# Sequence Edits at the Interface of a Minibinder for a Vibrio DUF1284 Domain Protein

The target was a DUF1284 domain-containing protein from Vibrio sp. SS-MA-C1-2; the sequence used may be one domain of it.

Target sequence: MIKLRPHHLLCCLTFSGKGYTQAFIDNYYQIIGRLKKQEKVKIVASPDDICSPVCQDKSHHCFESRITARDQAVLEDFERYTDLHLKVDSIIEPNLLFNDEIQKFFKQDLIRTGCIDCQWKDLCDLEAENNFSSAVLNRKEV

The binder was a minibinder of 80 residues.

Starting design: GEEEEKNFRFMLMLLKRITKKARRRGLKEADDLERLYDLYEASRGRLTQSKMRKEGFSEDFFDFLYDTYPYLYYEFQDNN

Structure prediction before any mutation:
């Protein structure tokens, strides 16, 4: 079971191989591969399986209060625009989180309240503008 | 190859977007971000922090990248 904090639901849509350290990037690729195989997701507060390679370093931002507020904003957006009723400890199939409808909401800026102060926003904006063409989650399996 | 060329063009668009944003906000780092764009373009994406230091980028600029655009900080990290 893959543990994801709420704002990483959005980050997975745009992950294209850019990140922090190579260890973080390699772990992210592995998580995306498990999502593509439809391993179930558990929504968690923090830490999650994407952050684990870097959360041992307290200087990394994964414990900051603005990150918790970002997670809250993501859950509220999903409640507003989907019938998923996501909350902490929800268990859900990846195909209900990572599909064309959710990408459409992302491009329409409907589910991105949590992205406003994100260090990654400019990167994710550009990826969405390019129709997620570089996103690992959207790549056809070879 | 094709993947390297696609990443090069994506990075140019990203750096240009970030530079324009810094200019609109009046950030002092806007000049350094524009220099980064120019150097990245001239080097065809073969740019590292070591080369940036040789070109006169300050440690304050690397601190700015780490704090504001950490994926750029790590993108240019020397291989080790």
């Amino acid at each position: 079971m893959i543990k994801l904090r709420p704002h990483h639901l959005l980050c997975c849509l745009t992950f294209s191989g850019k990140g922090y350290t190579q260890a973080f990037i390699d772990n992210y690729y592995q998580i995306i591969g498990r999502l593509k195989k439809q391993e179930k997701v558990k929504i968690v507060a923090s830490p999650d399986d994407i952050c684990s390679p870097v959360c041992q370093d307290k200087s990394h931002h994964c414990f900051e209060s603005r990150i918790t507020a970002r997670d809250q904003a993501v859950l509220e957006d999903f409640e507003r625009y989907t019938d998923l009723h996501l909350k902490v400890d929800s268990i859900i199939e990846p195909n209900l989180l990572f599909n064309d409808e959710i990408q459409k909401f992302f491009k329409q800026d409907l589910i991105r309240t949590g992205c406003i102060d994100c260090q990654w926003k400019d990167l994710c904006d550009l990826e969405a503008e390019n129709n997620f063409s570089s996103a690992v989650l959207n790549r056809k399996e070879v | 190859g094709e993947e390297e060329e696609k990443n090069f063009r994506f990075m140019l668009m990203l750096l240009k977007r970030i530079t324009k944003k810094a200019r609109r906000r009046g950030l002092k780092e806007a000049d350094d971000l524009e220099r980064l764009y120019d150097l990245y373009e001239a080097s065809r994406g073969r740019l590292t922090q070591s080369k940036m230091r040789k070109e006169g980028f300050s440690e304050d600029f690397f601190d700015f990248l780490y704090d504001t655009y950490p994926y750029l900080y790590y993108e240019f990290q020397d291989n080790n």

All structures and all binding outcomes described here were computed; none was measured.

The target site combined helical residues (Q22, I25, W120, D122, L123, L126, E127, E129 and N130) with loop residues (K18, G19, Y20, T21 and Q119). It therefore offered three kinds of surface: a greasy strip around L123 and L126, acidic side chains beside it, and a loop carrying the basic K18 and the aromatic Y20.

The starting binder met this site with its first helix and its C-terminal end. On helix 1, F10, M13 and L14 lay against the leucines, while R17 and K21 paired with acidic residues and N7 hydrogen-bonded to K18. Near the C-terminus, Y71 covered W120 and L123, Y74 sat against Y20 and T21, and E75 formed a salt bridge with K18. In each round below, edits were made to the incumbent, the best design so far.

## 1. Round 1: N7D + D38N

The first edit replaced N7, on helix 1, whose side chain hydrogen-bonded to the target's K18. The second replaced D38, on helix 2, which had no steady target contact. The predicted effect was neutral, and the incumbent was kept. D7 now formed a salt bridge with K18, and E75 also packed against that lysine, but F10 lost its contact there. The new charge pairing was probably offset by changes around it.

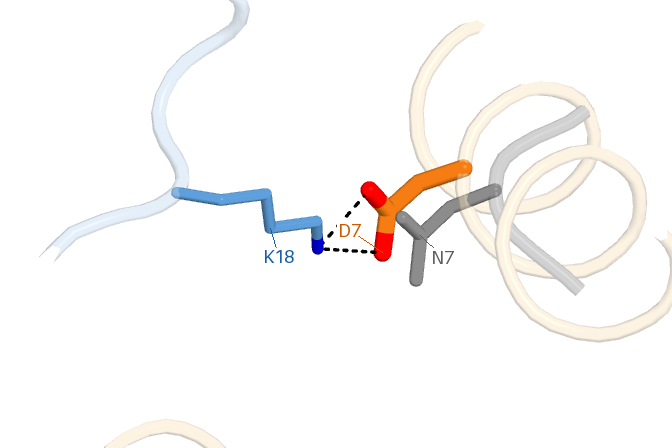
Close-up of N7D with the target's K18; the old side chain is gray, the new one orange and the target blue. In every panel, a dashed line is a polar contact in that particular model; the text counts only contacts that most of the models share.

## 2. Round 2: N7D + N80R

N7D was tried again, this time with an edit to N80, the binder's last residue, which sat in a loop and touched nothing steadily. The modelled interface improved, and both edits were carried forward. D7 again paired with K18, while the side chain of R80 hydrogen-bonded to the backbone of Y20 and to Q22. Since N7D had brought no gain beside D38N, the arginine's longer, polar reach was the likelier source, though D38N could have masked a benefit.

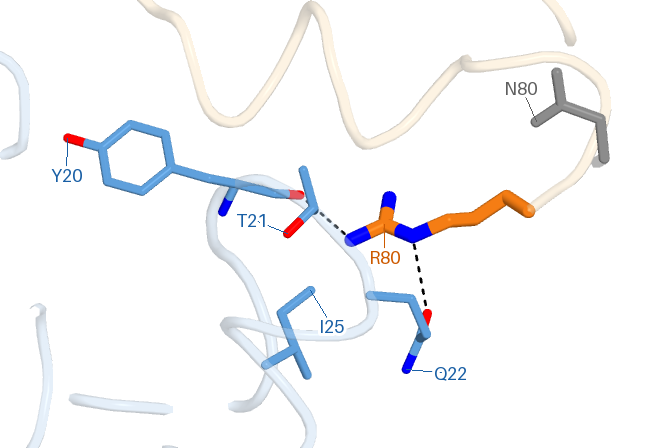
Close-up of N80R, with the old binder laid onto the new pose and the target's Y20, T21, Q22 and I25 drawn.

## 3. Round 3: F10Y + R17I + Y74M

Three contact residues changed together. F10 packed against L123, L126 and E127; R17, also on helix 1, made salt bridges with D125 and E129; Y74, on helix 5, lay against Y20 and T21. The model forecast a large loss, and the incumbent stood. It gave no placement of this variant that could be trusted, so new contacts cannot be described. Replacing a positive charge that faced acids with a neutral isoleucine probably contributed, but the three edits were not separated.

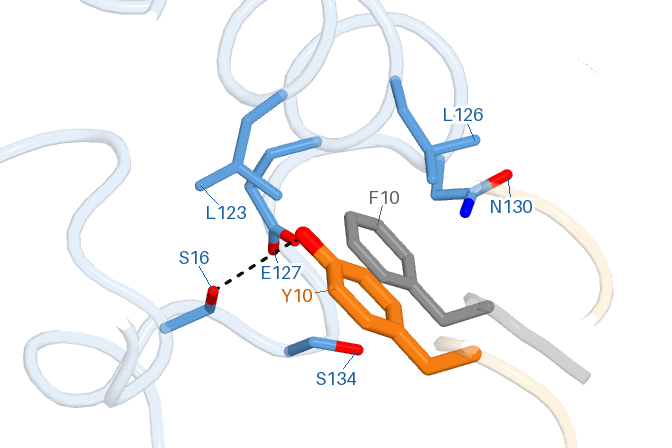
Close-up of F10Y with the target's S16, L123, L126, E127, N130 and S134.

## 4. Round 4: K6N + F10Y + T68D

F10Y returned with two edits at the margins: K6, on helix 1, only grazed S133, and T68, on helix 4, only grazed Q119. The variant was less likely to bind, by the model, and was dropped. N6 had no steady contact and D68 still only brushed Q119. Y10 hydrogen-bonded to S16 and E127 and packed against S16, L123, L126 and S134. L14 lost D122, however, and R80 lost its bond to the backbone of Y20. The contacts at position 10 do not explain the decline.

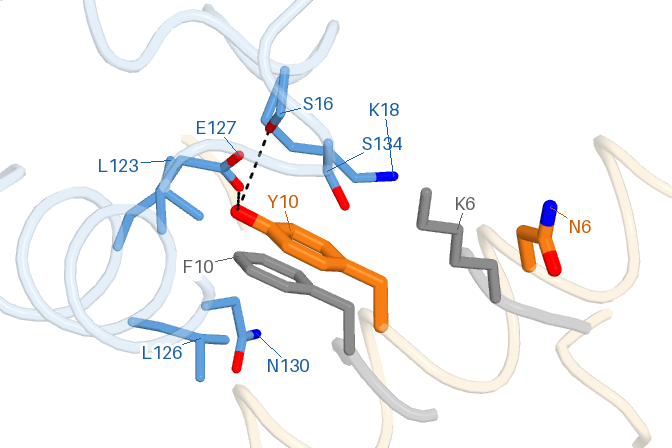
Close-up of F10Y and K6N with the target's S16, K18, L123, L126, E127, N130 and S134.

## 5. Round 5: F64Y + T68N

Both edits fell on helix 4. F64 had no steady target contact, and T68 merely grazed Q119. Predicted binding was essentially unchanged, so the incumbent remained. Y64 still touched nothing steadily and N68 kept the same marginal contact, although Y69 lost its hydrogen bond to D122. The small effect was in keeping with two positions that contributed little to the interface.

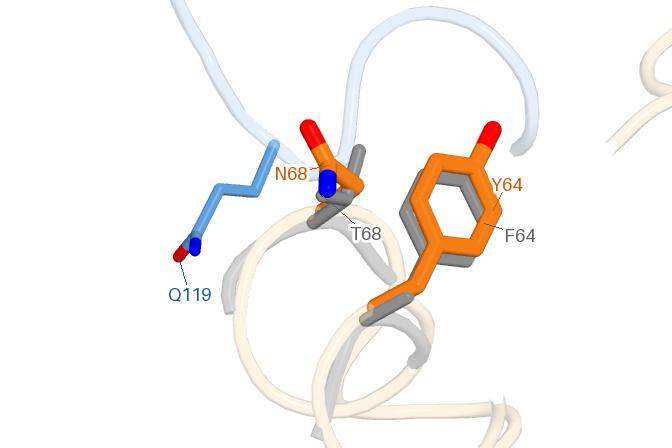
Close-up of T68N and F64Y with the target's Q119.

## 6. Round 6: K6R + Y71Q

K6, at the edge of the site near S133, became arginine, and Y71, on helix 5, became glutamine. The tyrosine had packed against both W120 and L123. The pair was predicted to diminish binding, and neither edit was kept. R6 packed against S134 but sat close to R139, which carries the same charge. Q71 retained W120 and lost L123, while Y69 and R80 each lost a hydrogen bond. A likely reason was the loss of an aromatic ring from a largely hydrophobic contact, though K6R may have added to it.

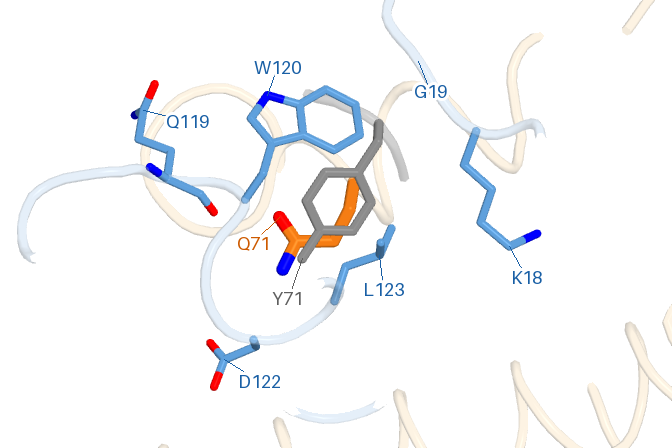
Close-up of Y71Q with the target's K18, G19, Q119, W120, D122 and L123.

## 7. Round 7: F10Q + E75A

F10, packed against L123, L126 and E127, became glutamine. E75, on helix 5 and in a salt bridge with K18, became alanine. The modelled interface deteriorated greatly, and the incumbent was retained. Q10 hydrogen-bonded to K18 and E127 but no longer packed against the leucines, and A75 had no steady contact. The binder had probably given up both hydrophobic cover and a charge pair, in shares this round could not divide.

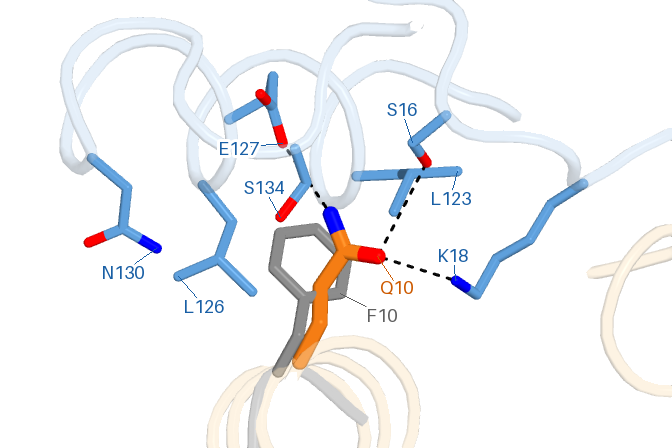
Close-up of F10Q with the target's S16, K18, L123, L126, E127, N130 and S134.

## 8. Round 8: F10W + D67L + Y74F

Here F10 became the larger tryptophan, and Y74, against Y20 and T21, lost its hydroxyl. The third edit was at D67, on helix 4, whose backbone hydrogen-bonded to Q119. By the model, this variant was much less likely to bind, and it was set aside. W10 packed against L126 alone, F74 kept only Y20, and L67 preserved the backbone bond. Tryptophan's bulk may have fitted poorly where phenylalanine had touched three residues, but the other edits cloud that reading.

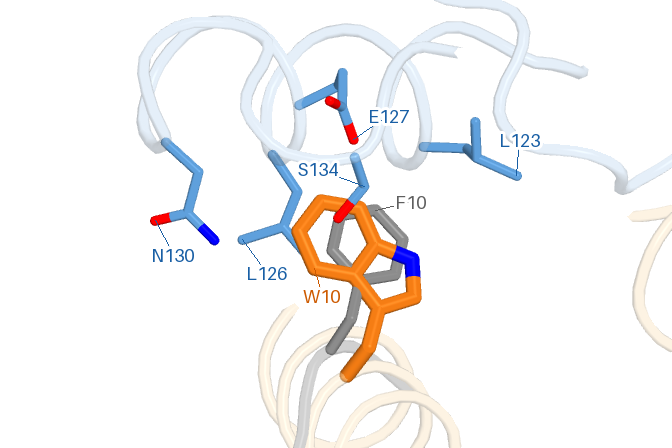
Close-up of F10W with the target's L123, L126, E127, N130 and S134.

## 9. Round 9: M11Y + L14F

Two helix 1 residues were given aromatic rings. M11 had packed against K18, and L14 against D122, L123 and L126. A large predicted loss followed, leaving the incumbent in place. The model offered no reliable pose, so the fate of these contacts is unknown. The added size of both side chains is a plausible cause, but no more than that.

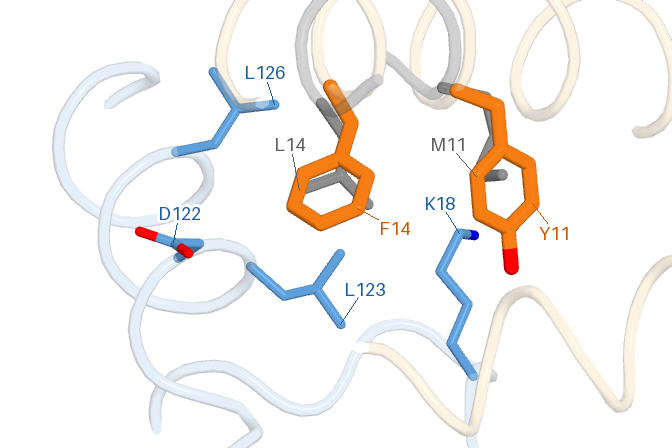
Close-up of L14F and M11Y with the target's K18, D122, L123 and L126.

## 10. Round 10: F10Y + Y69S + R80K

F10Y appeared once more, with edits to two loop residues. Y69 hydrogen-bonded to and packed against D122, while R80 bonded to the backbone of Y20 and to Q22. The predicted effect was strongly negative, and the incumbent was unchanged. Again no dependable pose was produced. Serine is much smaller than tyrosine and probably could not cover the same surface, but no single edit can be held responsible.

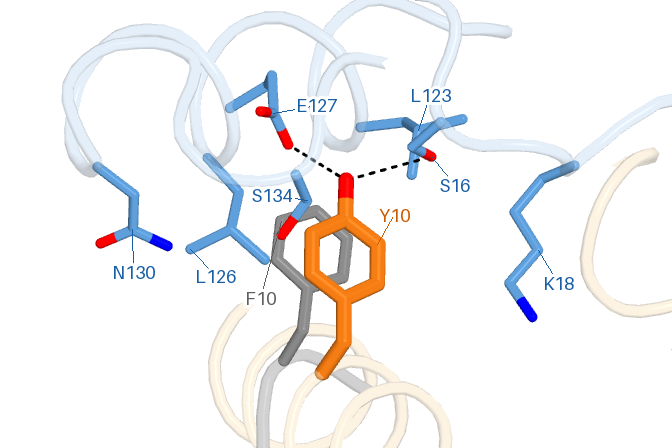
Close-up of F10Y with the target's S16, K18, L123, L126, E127, N130 and S134.

## 11. Round 11: M13I + F64Y + T68N

The helix 4 pair from round 5 was combined with an edit to M13, a helix 1 residue packed against L126. This combination was more likely to bind, by the model, and all three edits joined the incumbent. I13 still packed against L126, Y64 remained without steady contact, and N68 only grazed Q119. As the helix 4 pair alone had been neutral, M13I was the probable source of the gain. Isoleucine is less flexible than methionine, which may have helped, although the listed contact was the same.

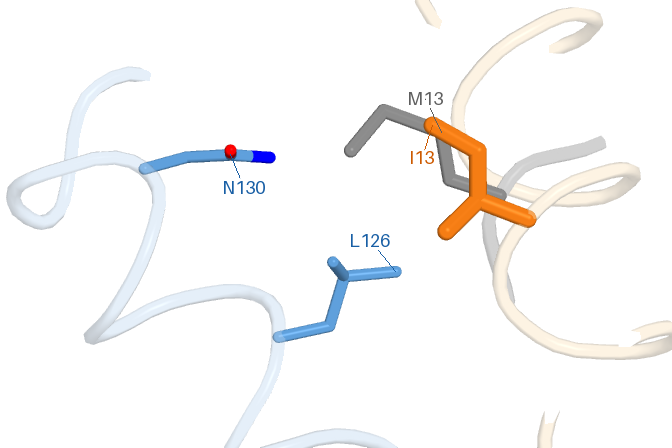
Close-up of M13I with the target's L126 and N130.

## 12. Round 12: K16E + R35K

K16, on helix 1, changed from positive to negative, while R35, on helix 2, exchanged one positive side chain for another. Neither had a steady target contact. The model saw no meaningful difference, and the incumbent was kept. Both positions remained free of steady contact, which probably explains the indifference.

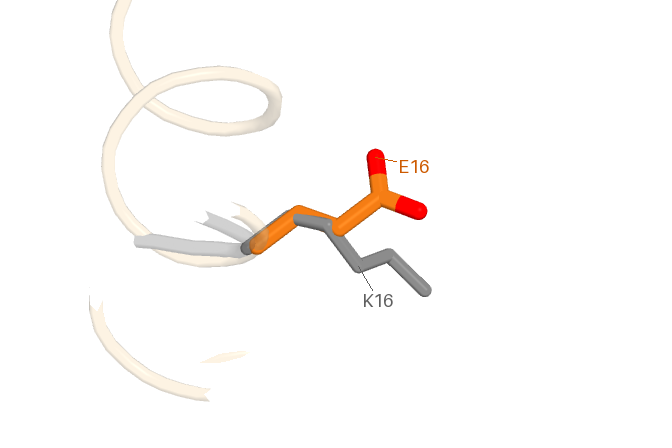
Close-up of K16E; no target residue is close enough to be drawn.

## 13. Round 13: L14N + Y74F

L14, packed against D122 and L123, became the polar asparagine, and Y74, against Y20 and T21, became phenylalanine. The pair was predicted to diminish binding severely, and it was rejected. N14 made only marginal contact with D122, L123 and L126. F74 kept Y20 but not T21, and P70 also lost Y20. A polar side chain was probably a poor substitute beside the leucines, with Y74F a possible contributor.

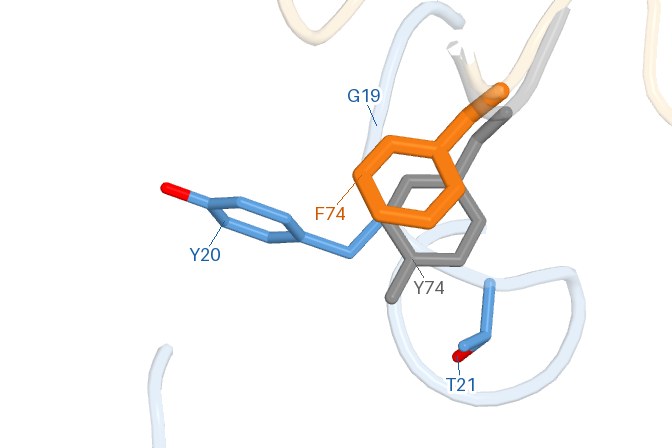
Close-up of Y74F with the target's G19, Y20 and T21.

## 14. Round 14: Q77D + D78P

Both edits lay in the C-terminal loop, just before R80, at positions with no steady target contact. The modelled interface improved, and D77 and P78 entered the incumbent. Neither new residue touched the target steadily. R80, however, now packed against T21 and I25, while I18 lost D122. Proline restricts the backbone, so it may have steadied the tail near R80, but the two edits were never tested apart.

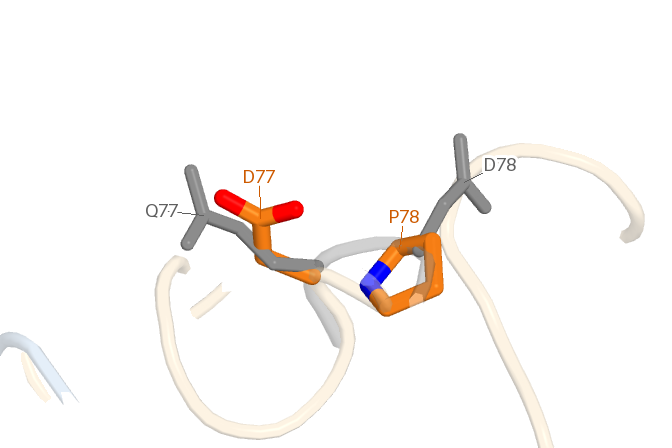
Close-up of Q77D and D78P; no target residue is close enough to be drawn.

## 15. Round 15: F10I + E75A

F10 now packed against K18, L123, L126 and E127, and was replaced by isoleucine. E75, in its salt bridge with K18, again became alanine. The model anticipated a large loss, and the incumbent survived. I10 only grazed L126 and S134, and A75 made no steady contact, although L14 and R17 newly packed against L126. Isoleucine is hydrophobic but smaller and not aromatic, so it probably covered less surface; the lost charge pair may also have counted.

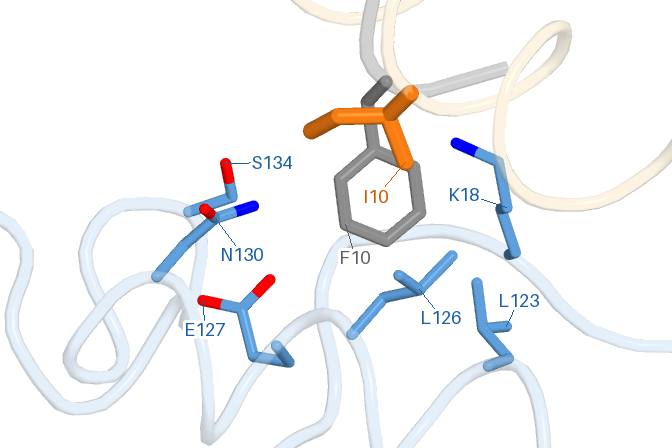
Close-up of F10I with the target's K18, L123, L126, E127, N130 and S134.

## 16. Round 16: Y69R + P70V + Y71D

Three neighbours changed at once. Y69 grazed Q119 and D122, P70 packed against Y20 and Q119, and Y71 packed against W120 and L123. Predicted binding fell sharply, and none of the edits was adopted. R69 gained a salt bridge with D122, and V70 formed a backbone hydrogen bond to Q119 while packing against Q119 and W120. D71 kept W120 but lost L123. A charged group in place of Y71's ring was probably costly there, though the edits were not isolated.

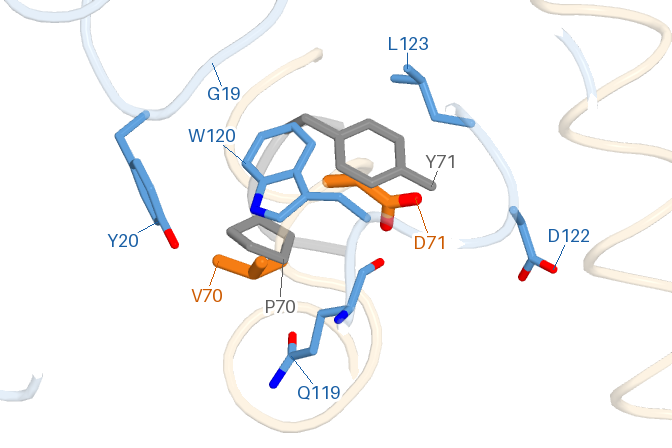
Close-up of P70V and Y71D with the target's G19, Y20, Q119, W120, D122 and L123.

## 17. Round 17: D7S + Y71S

D7, paired with K18, and Y71, packed against W120 and L123, both became serine. The predicted effect was strongly negative, and the incumbent held. The model found no trustworthy pose from which to read new contacts. Serine offers neither the negative charge of D7 nor the ring of Y71, so either loss could have mattered.

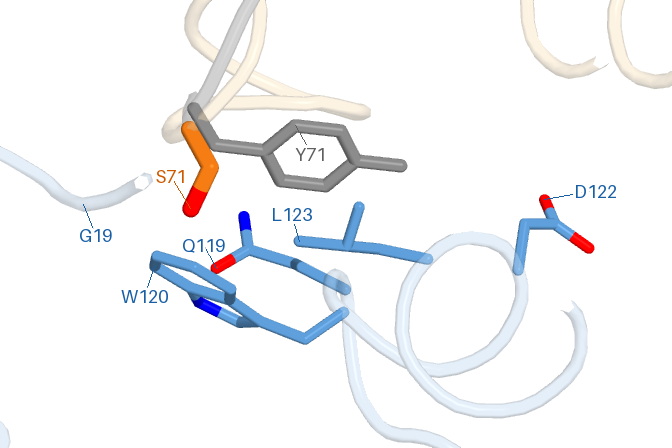
Close-up of Y71S, with the variant laid onto the earlier design's pose and the target's G19, Q119, W120, D122 and L123 drawn.

## 18. Round 18: F10M + Y69M + Y74L

Three aromatic residues became aliphatic or sulfur-containing ones. F10 packed against K18, L123, L126 and E127; Y69 grazed Q119 and D122; Y74 lay against Y20 and T21. The variant was much less likely to bind, by the model, and was not carried forward. M10 kept only L126, L74 only Y20, and M69 nothing steady. R80 also lost T21 and I25. Flexible or smaller side chains probably replaced the aromatic cover poorly.

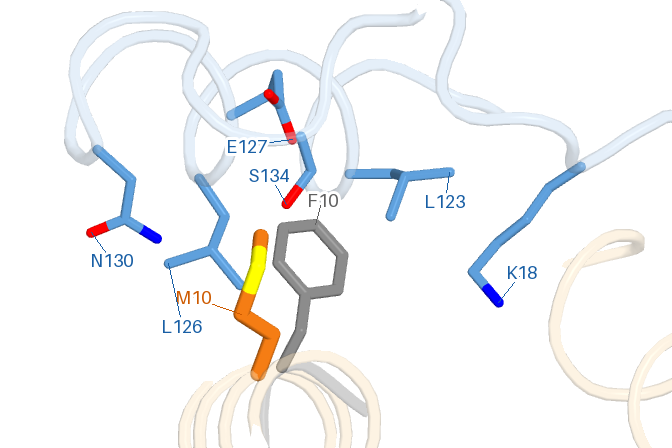
Close-up of F10M with the target's K18, L123, L126, E127, N130 and S134.

## 19. The Final Design

The incumbent from round 14 was the overall best, with a large predicted gain over the starting design. It carried N7D, M13I, F64Y, T68N, Q77D, D78P and N80R.

Final design: GEEEEKDFRFMLILLKRITKKARRRGLKEADDLERLYDLYEASRGRLTQSKMRKEGFSEDFFDYLYDNYPYLYYEFDPNR

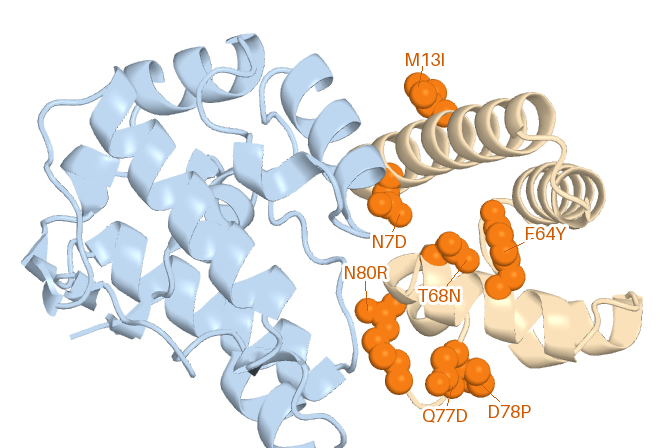
The whole final complex, with the target pale blue, the binder pale orange and the side chains that differ from the start shown as orange spheres.

## 20. What This Target Wants from a Binder

The predictions favored a hydrophobic helix 1 face against L123 and L126. Position 10 was the most heavily tested: tyrosine, glutamine, tryptophan, isoleucine and methionine all appeared in losing variants, so phenylalanine is the choice to keep, although every replacement came with other edits. Leucine at 14 is likewise favored over phenylalanine or asparagine, and isoleucine at 13 is supported by the comparison of rounds 5 and 11.

Charge should match the surface it faces. An acid at 7 and at 75 suits K18, and a base at 17 and at 21 suits the acidic residues near the leucines. The evidence for 7, 17 and 75 comes from mixed edits, and K21 was never varied.

At the C-terminal end, tyrosines at 71 and 74 are favored against W120, L123, Y20 and T21; every variant that replaced either one lost, always in company. Arginine at 80 is the best-supported tail residue, with D77 and P78 as a pair that may help it. Y69 is less certain, since its contact with D122 weakened even in a design that improved.

Positions 16 and 35, away from the interface, tolerated change and offer room for other needs. What the predictions advise against is trading the aromatic residues at 10, 71 and 74 for polar or smaller side chains, or removing the charges that face K18 and the acidic residues.